# Reading a Nanobody Interface on a Peptidase C39-like Protein

Let's begin with an aspartate. It sits in a strand of our target, a Peptidase C39-like domain-containing protein from Pseudomonadota, and it puts a negative charge among valines, glycines and a proline. A binder here has to deal with both the charge and the grease.

Every structure and every outcome you'll hear about is computed; nobody has measured any of it, so whether any design really binds is unknown.

The target: MPNLTFQQFTGLSCGAACLLVAAKELGIAQMPDMTGSGVPNTGMWIGQPLELSNGCERAIYAVTANGVDTYSMPDGIARAGQMLGLDVSVSMSGCVVPKVLEWKYPNVRDQLDELGVEILSGTPALAENERMLVAVGIGGLGLHWVLYRSDGTYMDPAYARNYTCSLWGMGQLGVLRYIDTGIYVVVGTPTV

The starting nanobody: QVQLQESGGGLVQAGGSLRLSCAASGRGAKFNIMGWFRQAPGKEREFVAAIKMIAGNTKYVDSVKGRFTISRDNSKNTVYLEMNSLKPEDTAVYYCGARRARPNAGLSVDDFKYWGQGTQVTVSS

Structure prediction before any mutation:
């Protein structure tokens, strides 16, 4: 599968856009049929083809942001990843930014536990069949998600572009640098 | 802490049916993947069936496809294995296994960290 790109439909849907691209690259061909599962009323969750479209992205975003117009947190991304049939884990590296997240959003850890998602320490090393959503800081206060691949490339859904440079070389045309927060969501090809 | 409790094993004639149950309980007993393995005397533990607890996807070893059905009941944190058309070759201790979700983990014995005590299934000819 070539390295795909896709542009997020809002400034807050970056996590959903990354997850959509990851799912497509990892071979998920259809949006699952979640009829009767309690998923919000979205037509995409009845078995439609998984495409790099605003329709699929909106359906995923409704889950990743828990139906609220906000940034997606690791638990919402993990929930949507599992619903797409991907295998999911969350990793946290460093001590300051992940601990601030836990204090600000204490339900994230509880929700990950309820999803049966393992929370690991450190920066993951990716196998070929894995993708990683990386939470980055923008200007010290903004949050953004980018997609990282096992070949060392990034996809930034803010610009629908692939990058071969480090996070330091990414960002809004050199004005604001991306800072790795140490918060990662790793997704992989389904085992079941 | 985490406890996996199997039940439903026993002695049955060839062609018969059994239904195994495995209930997960305790702190941290929420798992994305649960399944069944079996071990015949003198053999290694082998994969039988697995289910994703959230998504519902299933996988079976070829020798049981069409005869065994794995299912789950998330309200009881329990998985079931309905075994039909049993053969003497199905005789084994059946173990419930569980693991948390993580990418690139397979369905081998080494990928599962939580195990039940096992329940004996004996199929007489």

Numbering simply runs along each chain as shown, not by an antibody scheme. Our aspartate is target D87. In the starting model, binder K52, in CDR2, forms a salt bridge with it and hydrogen-bonds to the backbone of target G85. In CDR3, binder A101 pairs backbone to backbone with target G116 and E118, while binder P103 nestles among D87, V88, S89, E130, V186 and V187. That is our first incumbent.

## Design 1: R100Q

The substitution is R100Q in CDR3, and this design is predicted to bind worse than the incumbent. R100 rests against target G116. With glutamine there, the model finds no placement it can trust, so we have no new contacts to read. Glutamine is shorter and uncharged, which perhaps leaves less side chain to cover this loop. The arginine stays.

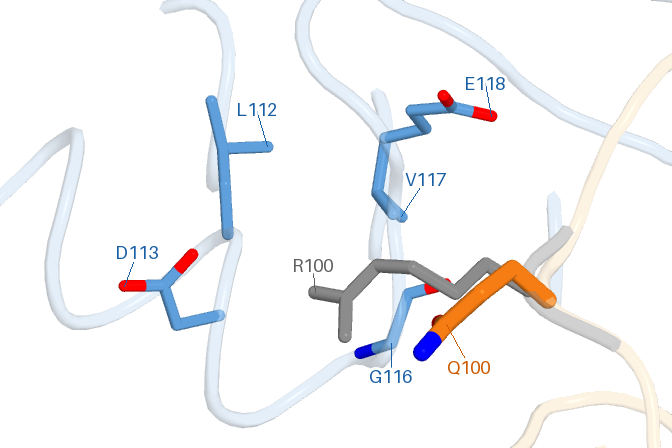
Close-up of R100Q, with the old side chain in gray, the new one in orange, and target residues L112, D113, G116, V117 and E118 in blue. These views use one predicted model apiece and draw its polar contacts as dashes; the text follows the consensus of the predictions, so the two can differ.

## Design 2: A101R and L107I

Two CDR3 substitutions arrive together, A101R and L107I, and predicted affinity falls a long way. A101 holds the backbone pairing with target G116 and E118; L107 lies against target V192. No dependable pose emerges for the pair. Arginine is the more drastic change, long and charged where alanine is tiny, so it may be the main problem, but the two are never separated. Neither is kept.

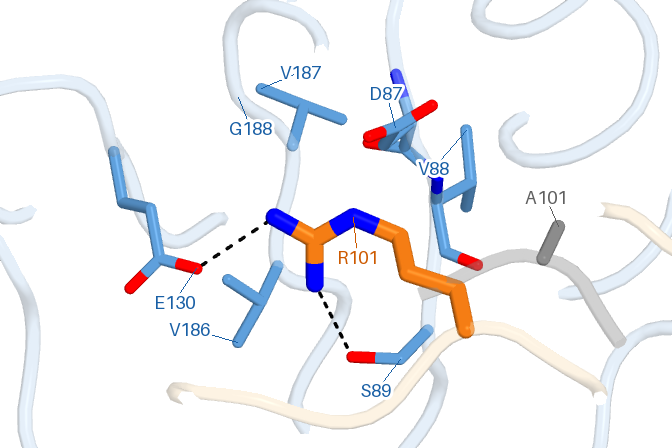
Close-up of A101R, with target residues D87, V88, S89, E130, V186, V187 and G188.

## Design 3: I54N and N104S

Here I54N in CDR2 joins N104S in CDR3, and the design is expected to be a weaker binder. I54 offers a greasy side chain to target Q82. N104 hydrogen-bonds to target N129 and touches E130. The new pose is too uncertain to show what replaces those contacts. Asparagine gives up nonpolar surface and serine is shorter than asparagine, so either could contribute. The incumbent stands.

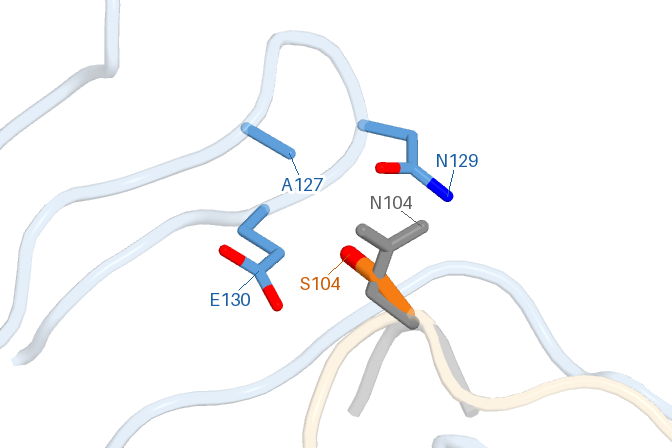
Close-up of N104S, the variant laid onto the earlier design's pose, with target residues A127, N129 and E130.

## Design 4: R99F and G106S

Next come R99F and G106S, both in CDR3. Predicted binding is weaker. Yet R99 and G106 each make only light contact with target T191, and the model can't place the variant reliably. The contacts don't explain this result, nor can we say which substitution matters more. Both are dropped.

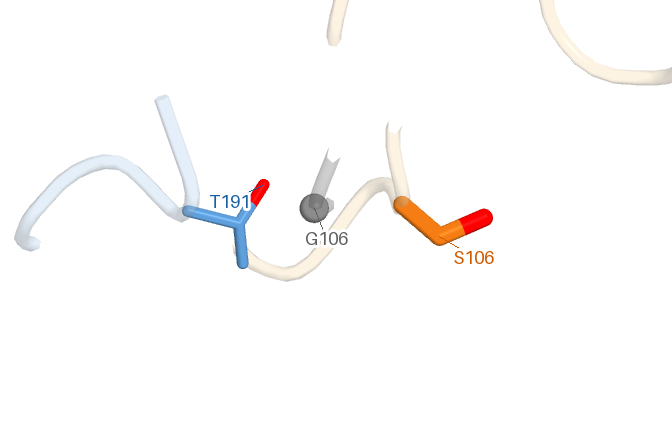
Close-up of G106S, with target residue T191.

## Design 5: R102Y

Now a single substitution, R102Y, again in CDR3, and again the design is predicted to bind worse. R102 only grazes target D87, V88, S89 and E118, and the tyrosine version has no trustworthy pose. A rigid aromatic ring may simply be awkward at this spot, though such slight starting contacts make that a tentative reading. R102 remains.

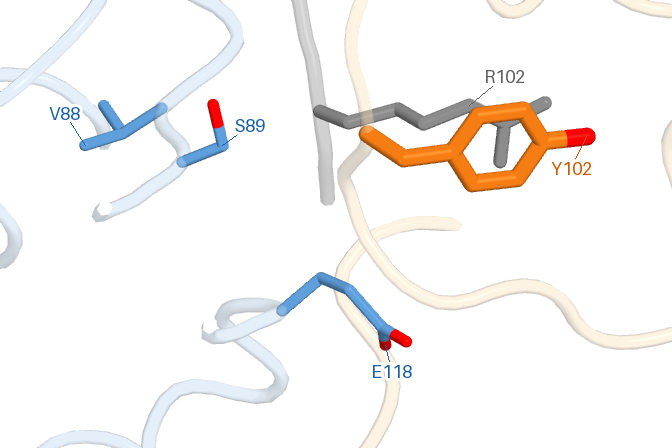
Close-up of R102Y, with target residues V88, S89 and E118.

## Design 6: K52P and A101F

K52P in CDR2 is combined with A101F in CDR3, and predicted affinity is about level with the incumbent. Much changes underneath. Without K52, the salt bridge with target D87 and the hydrogen bond to G85's backbone are gone; P52 lies against P190 and V192 instead. F101 gives up the backbone pairing with G116 and E118 but covers D87, V88, S89, E130 and V186.

The whole pose shifts. Binder N32 now hydrogen-bonds to D87 and I54 reaches G85, while N57 leaves V192 and P103 leaves D87 and V88. Perhaps the gains and losses cancel. Neither substitution is carried forward.

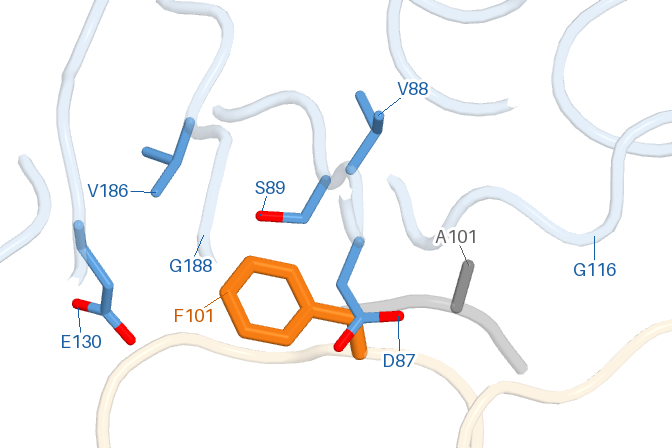
Close-up of A101F, with target residues D87, V88, S89, G116, E130, V186 and G188.

## Design 7: N32G and N57F

The substitutions are N32G in CDR1 and N57F in CDR2, and predicted affinity rises by a large margin. N32 brushes target Q82, L115 and G116; G32 still brushes the last two. N57 touches target V192, whereas F57 settles against G85. Elsewhere, binder N104 lets go of E130.

Phenylalanine's larger nonpolar surface may suit this patch, but no design tests it without N32G, so the pair shares the credit. Both are carried forward in a new incumbent.

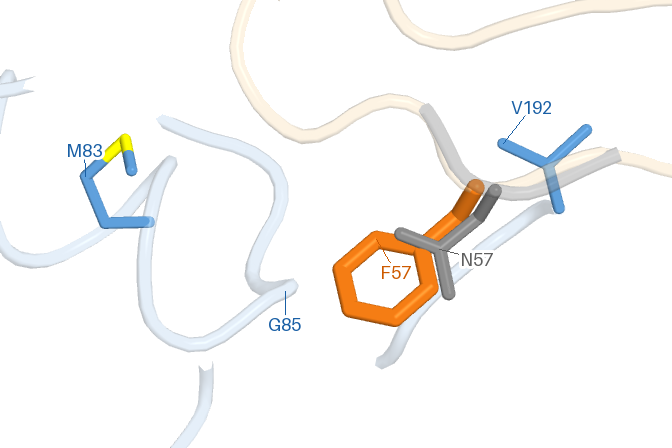
Close-up of N57F, with target residues M83, G85 and V192.

## Design 8: A29S

A29S, in CDR1, leaves predicted binding essentially unchanged. Neither the alanine nor the serine has a steady contact with the target, so a small change in polarity here probably has little to act on. The incumbent keeps A29.

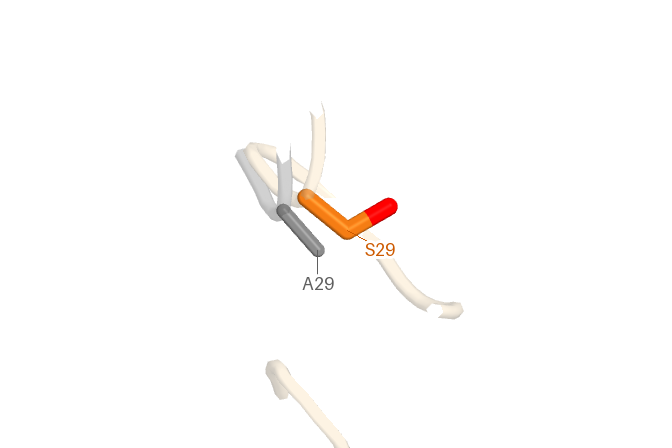
Close-up of A29S, where no target residue is close enough to be drawn.

## Design 9: K52N and R99S

K52N and R99S go in together, and the design is expected to be a far weaker binder. K52 has its salt bridge with target D87, its hydrogen bond to G85's backbone and its contact with V192. R99 hydrogen-bonds to T191. No pose for the variant can be relied on.

Asparagine carries no charge to pair with D87, which may be part of the loss. Remember, though, that K52P held level alongside A101F, and R99S clouds the picture here. Both are rejected.

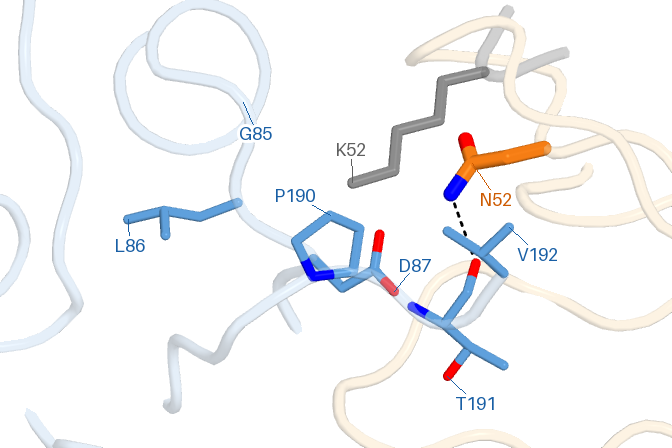
Close-up of K52N, with target residues G85, L86, D87, P190, T191 and V192.

## Design 10: G28K

G28K puts a lysine in CDR1, and predicted affinity barely moves. G28 has no steady contact; K28 forms a salt bridge with target D113, opposite charges meeting as one would hope. Meanwhile, binder K59 loses its contact with V192, which may offset the gain. G28K is not kept at this point.

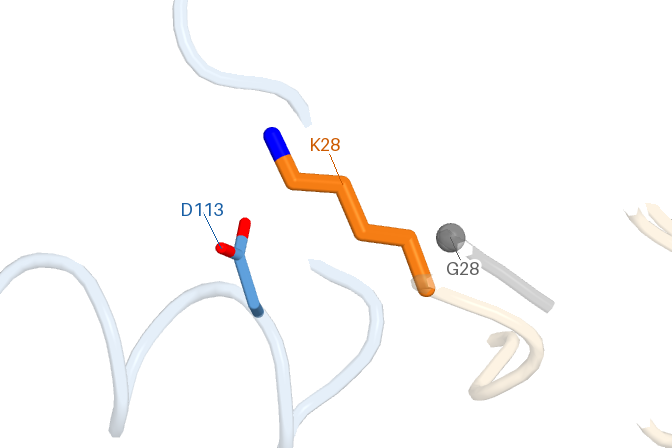
Close-up of G28K, with target residue D113.

## Design 11: G28K and R102N

G28K returns, this time with R102N, and the design is predicted to bind better than the incumbent. K28 makes the same salt bridge with target D113. R102 gives up a salt bridge with E118, but N102 still touches that residue, and its backbone now hydrogen-bonds to D87 and pairs with the backbone of V88.

Around them, G32 pairs with G116 through the backbone, R99 forms a salt bridge with D87, and K52 trades V192 for P190. I54 loses L115. Since G28K alone left the prediction level, the gain seems to need R102N, by itself or in combination. Asparagine's smaller size may help the backbone approach. Both substitutions are carried forward.

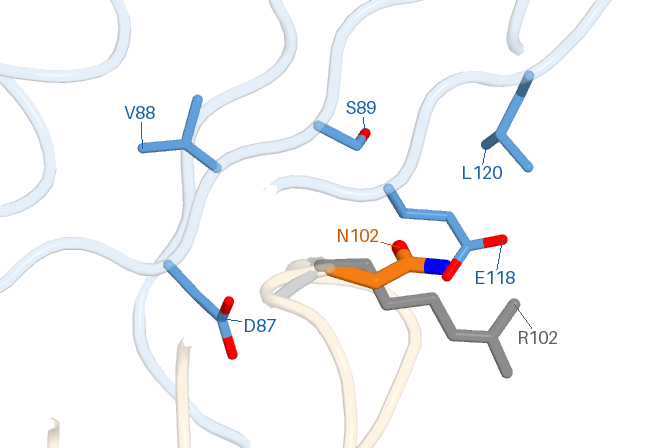
Close-up of R102N, with target residues D87, V88, S89, E118 and L120.

## Design 12: R99N

R99N stands alone, and predicted binding is much weaker. In the incumbent, R99 has a salt bridge with target D87. Asparagine is neutral and cannot replace it, a likely reason for the drop, although the variant's own pose is too unsure to confirm it. R99 stays.

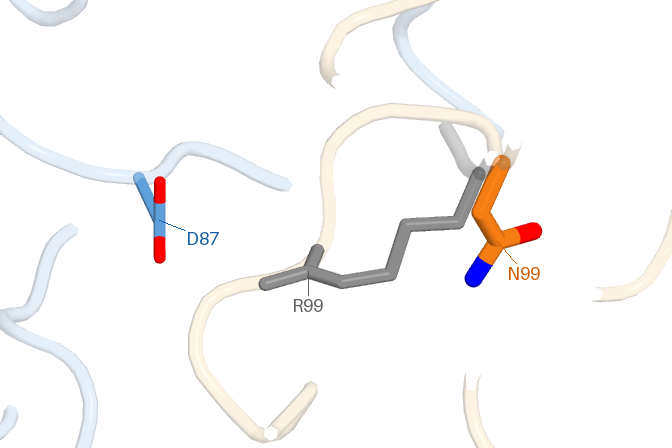
Close-up of R99N, with target residue D87.

## Design 13: P103Y

With P103Y, predicted affinity falls sharply. P103 touches target D87, V88, S89, E130, V186, V187 and G188. Y103 gains hydrogen bonds to N129 and E130 and a backbone pairing with V88, but loses contact with V186 and V187.

Binder K28 also drops its salt bridge with D113, and G32 its pairing with G116. I54 does pick up L115, and N102 hydrogen-bonds to E118's backbone. The added polar contacts apparently don't repay what is lost. P103 remains.

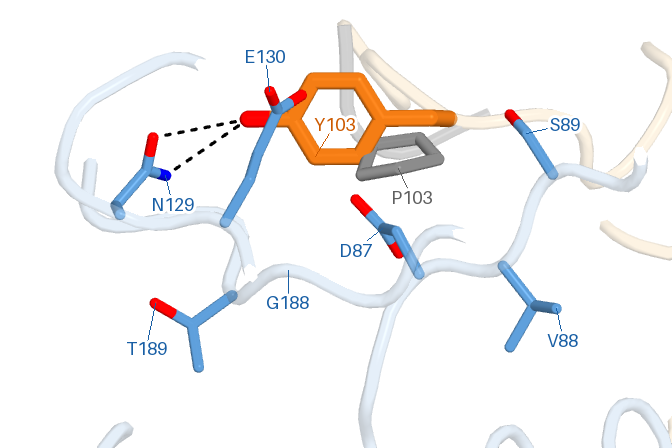
Close-up of P103Y, with target residues D87, V88, S89, N129, E130, G188 and T189.

## Design 14: I54H and P103T

I54H and P103T come as a pair, and this design too is predicted to bind far worse. I54 leaves target Q82 and M83, and H54 sits against R79 and L115. T103 keeps both valines, V186 and V187, and adds hydrogen bonds to S89 and E130, but loses G188.

F57 gains M83 and L84, yet K28 again loses D113 and G32 loses G116. Those two losses also accompanied P103Y, so they may matter, but I54H prevents a clean verdict on threonine. The incumbent is unchanged.

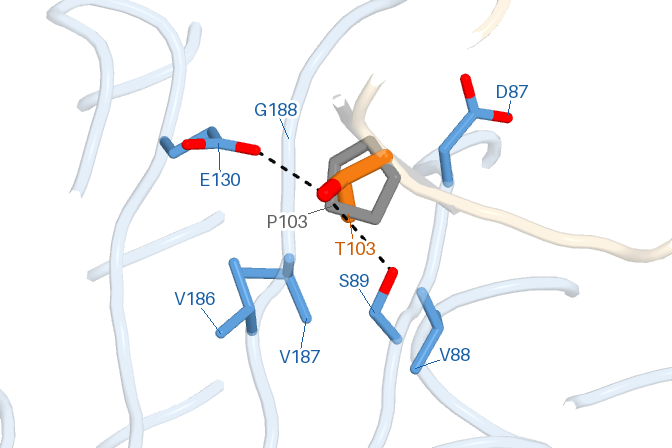
Close-up of P103T, with target residues D87, V88, S89, E130, V186, V187 and G188.

## Design 15: A101D

A101D returns us to the middle of CDR3, and predicted binding is far stronger. A101 pairs with target G116 and E118 through its backbone and touches V117. D101 keeps the pairing, and its side chain hydrogen-bonds to Q82 and to V88's backbone, bonds alanine's side chain cannot make.

There is a price: D101 sits near D87, like charge beside like, and R99 loses its salt bridge with D87. But K52 gains a hydrogen bond to L86's backbone and touches V192 again, and I54 regains L115. A101D is carried forward.

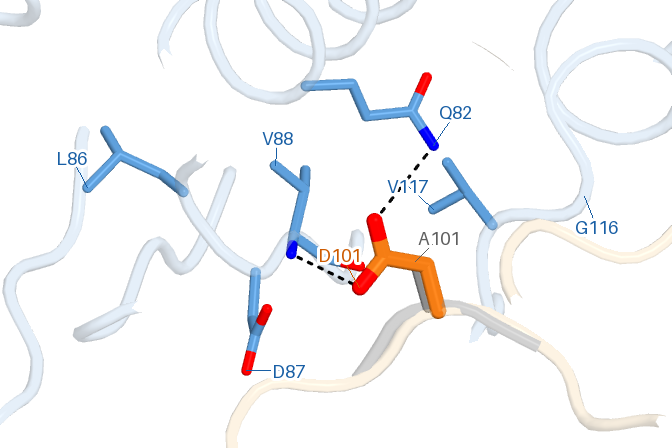
Close-up of A101D, with target residues Q82, L86, D87, V88, G116 and V117.

## The best design

This last design is the overall best, carrying G28K, N32G, N57F, A101D and R102N. It is predicted to bind far better than the starting nanobody, in a pose the model holds with confidence.

The final sequence: QVQLQESGGGLVQAGGSLRLSCAASGRKAKFGIMGWFRQAPGKEREFVAAIKMIAGFTKYVDSVKGRFTISRDNSKNTVYLEMNSLKPEDTAVYYCGARRDNPNAGLSVDDFKYWGQGTQVTVSS

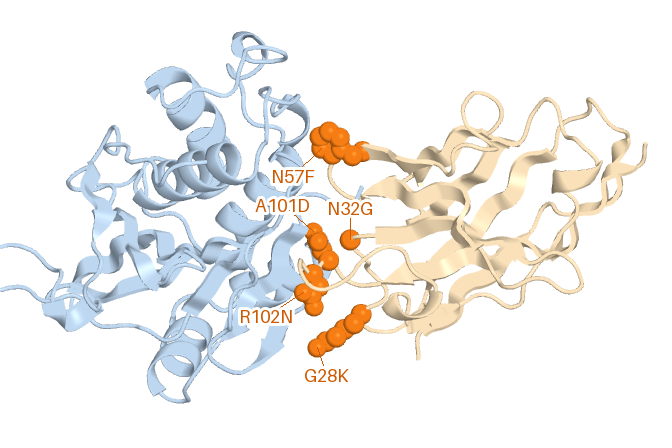
The whole final complex, with the target in pale blue, the binder in pale orange, and the side chains that differ from the start shown as orange spheres.

## What this target wants from a binder

The predictions favor a compact proline at 103, against D87, V88 and the V186 to G188 strand. Tyrosine fares far worse there, as does threonine, though only alongside I54H. At 101 they favor a short side chain that can hydrogen-bond while the backbone stays paired with G116 and E118: aspartate does this, arginine fails in company, and phenylalanine only breaks even in company.

They also favor positive charge facing the target's acids. K52 meets D87 in the final model, K28 meets D113, and K30, never varied, meets E114. Keep R99 as well: all three replacements do worse, and R99N does so alone, even though the final model shows no lasting contact for it. R100 is likewise better left as arginine.

At 102, asparagine looks better than a bulky tyrosine. At 57, a large aromatic beside L84 and G85 is promising, with glycine at 32 sharing the credit. Greasy I54 and L107 look worth keeping, though their replacements were only tried in pairs.

What to avoid, then, is trading away charge near D87, or adding polar bonds at 103 at the expense of its close nonpolar fit.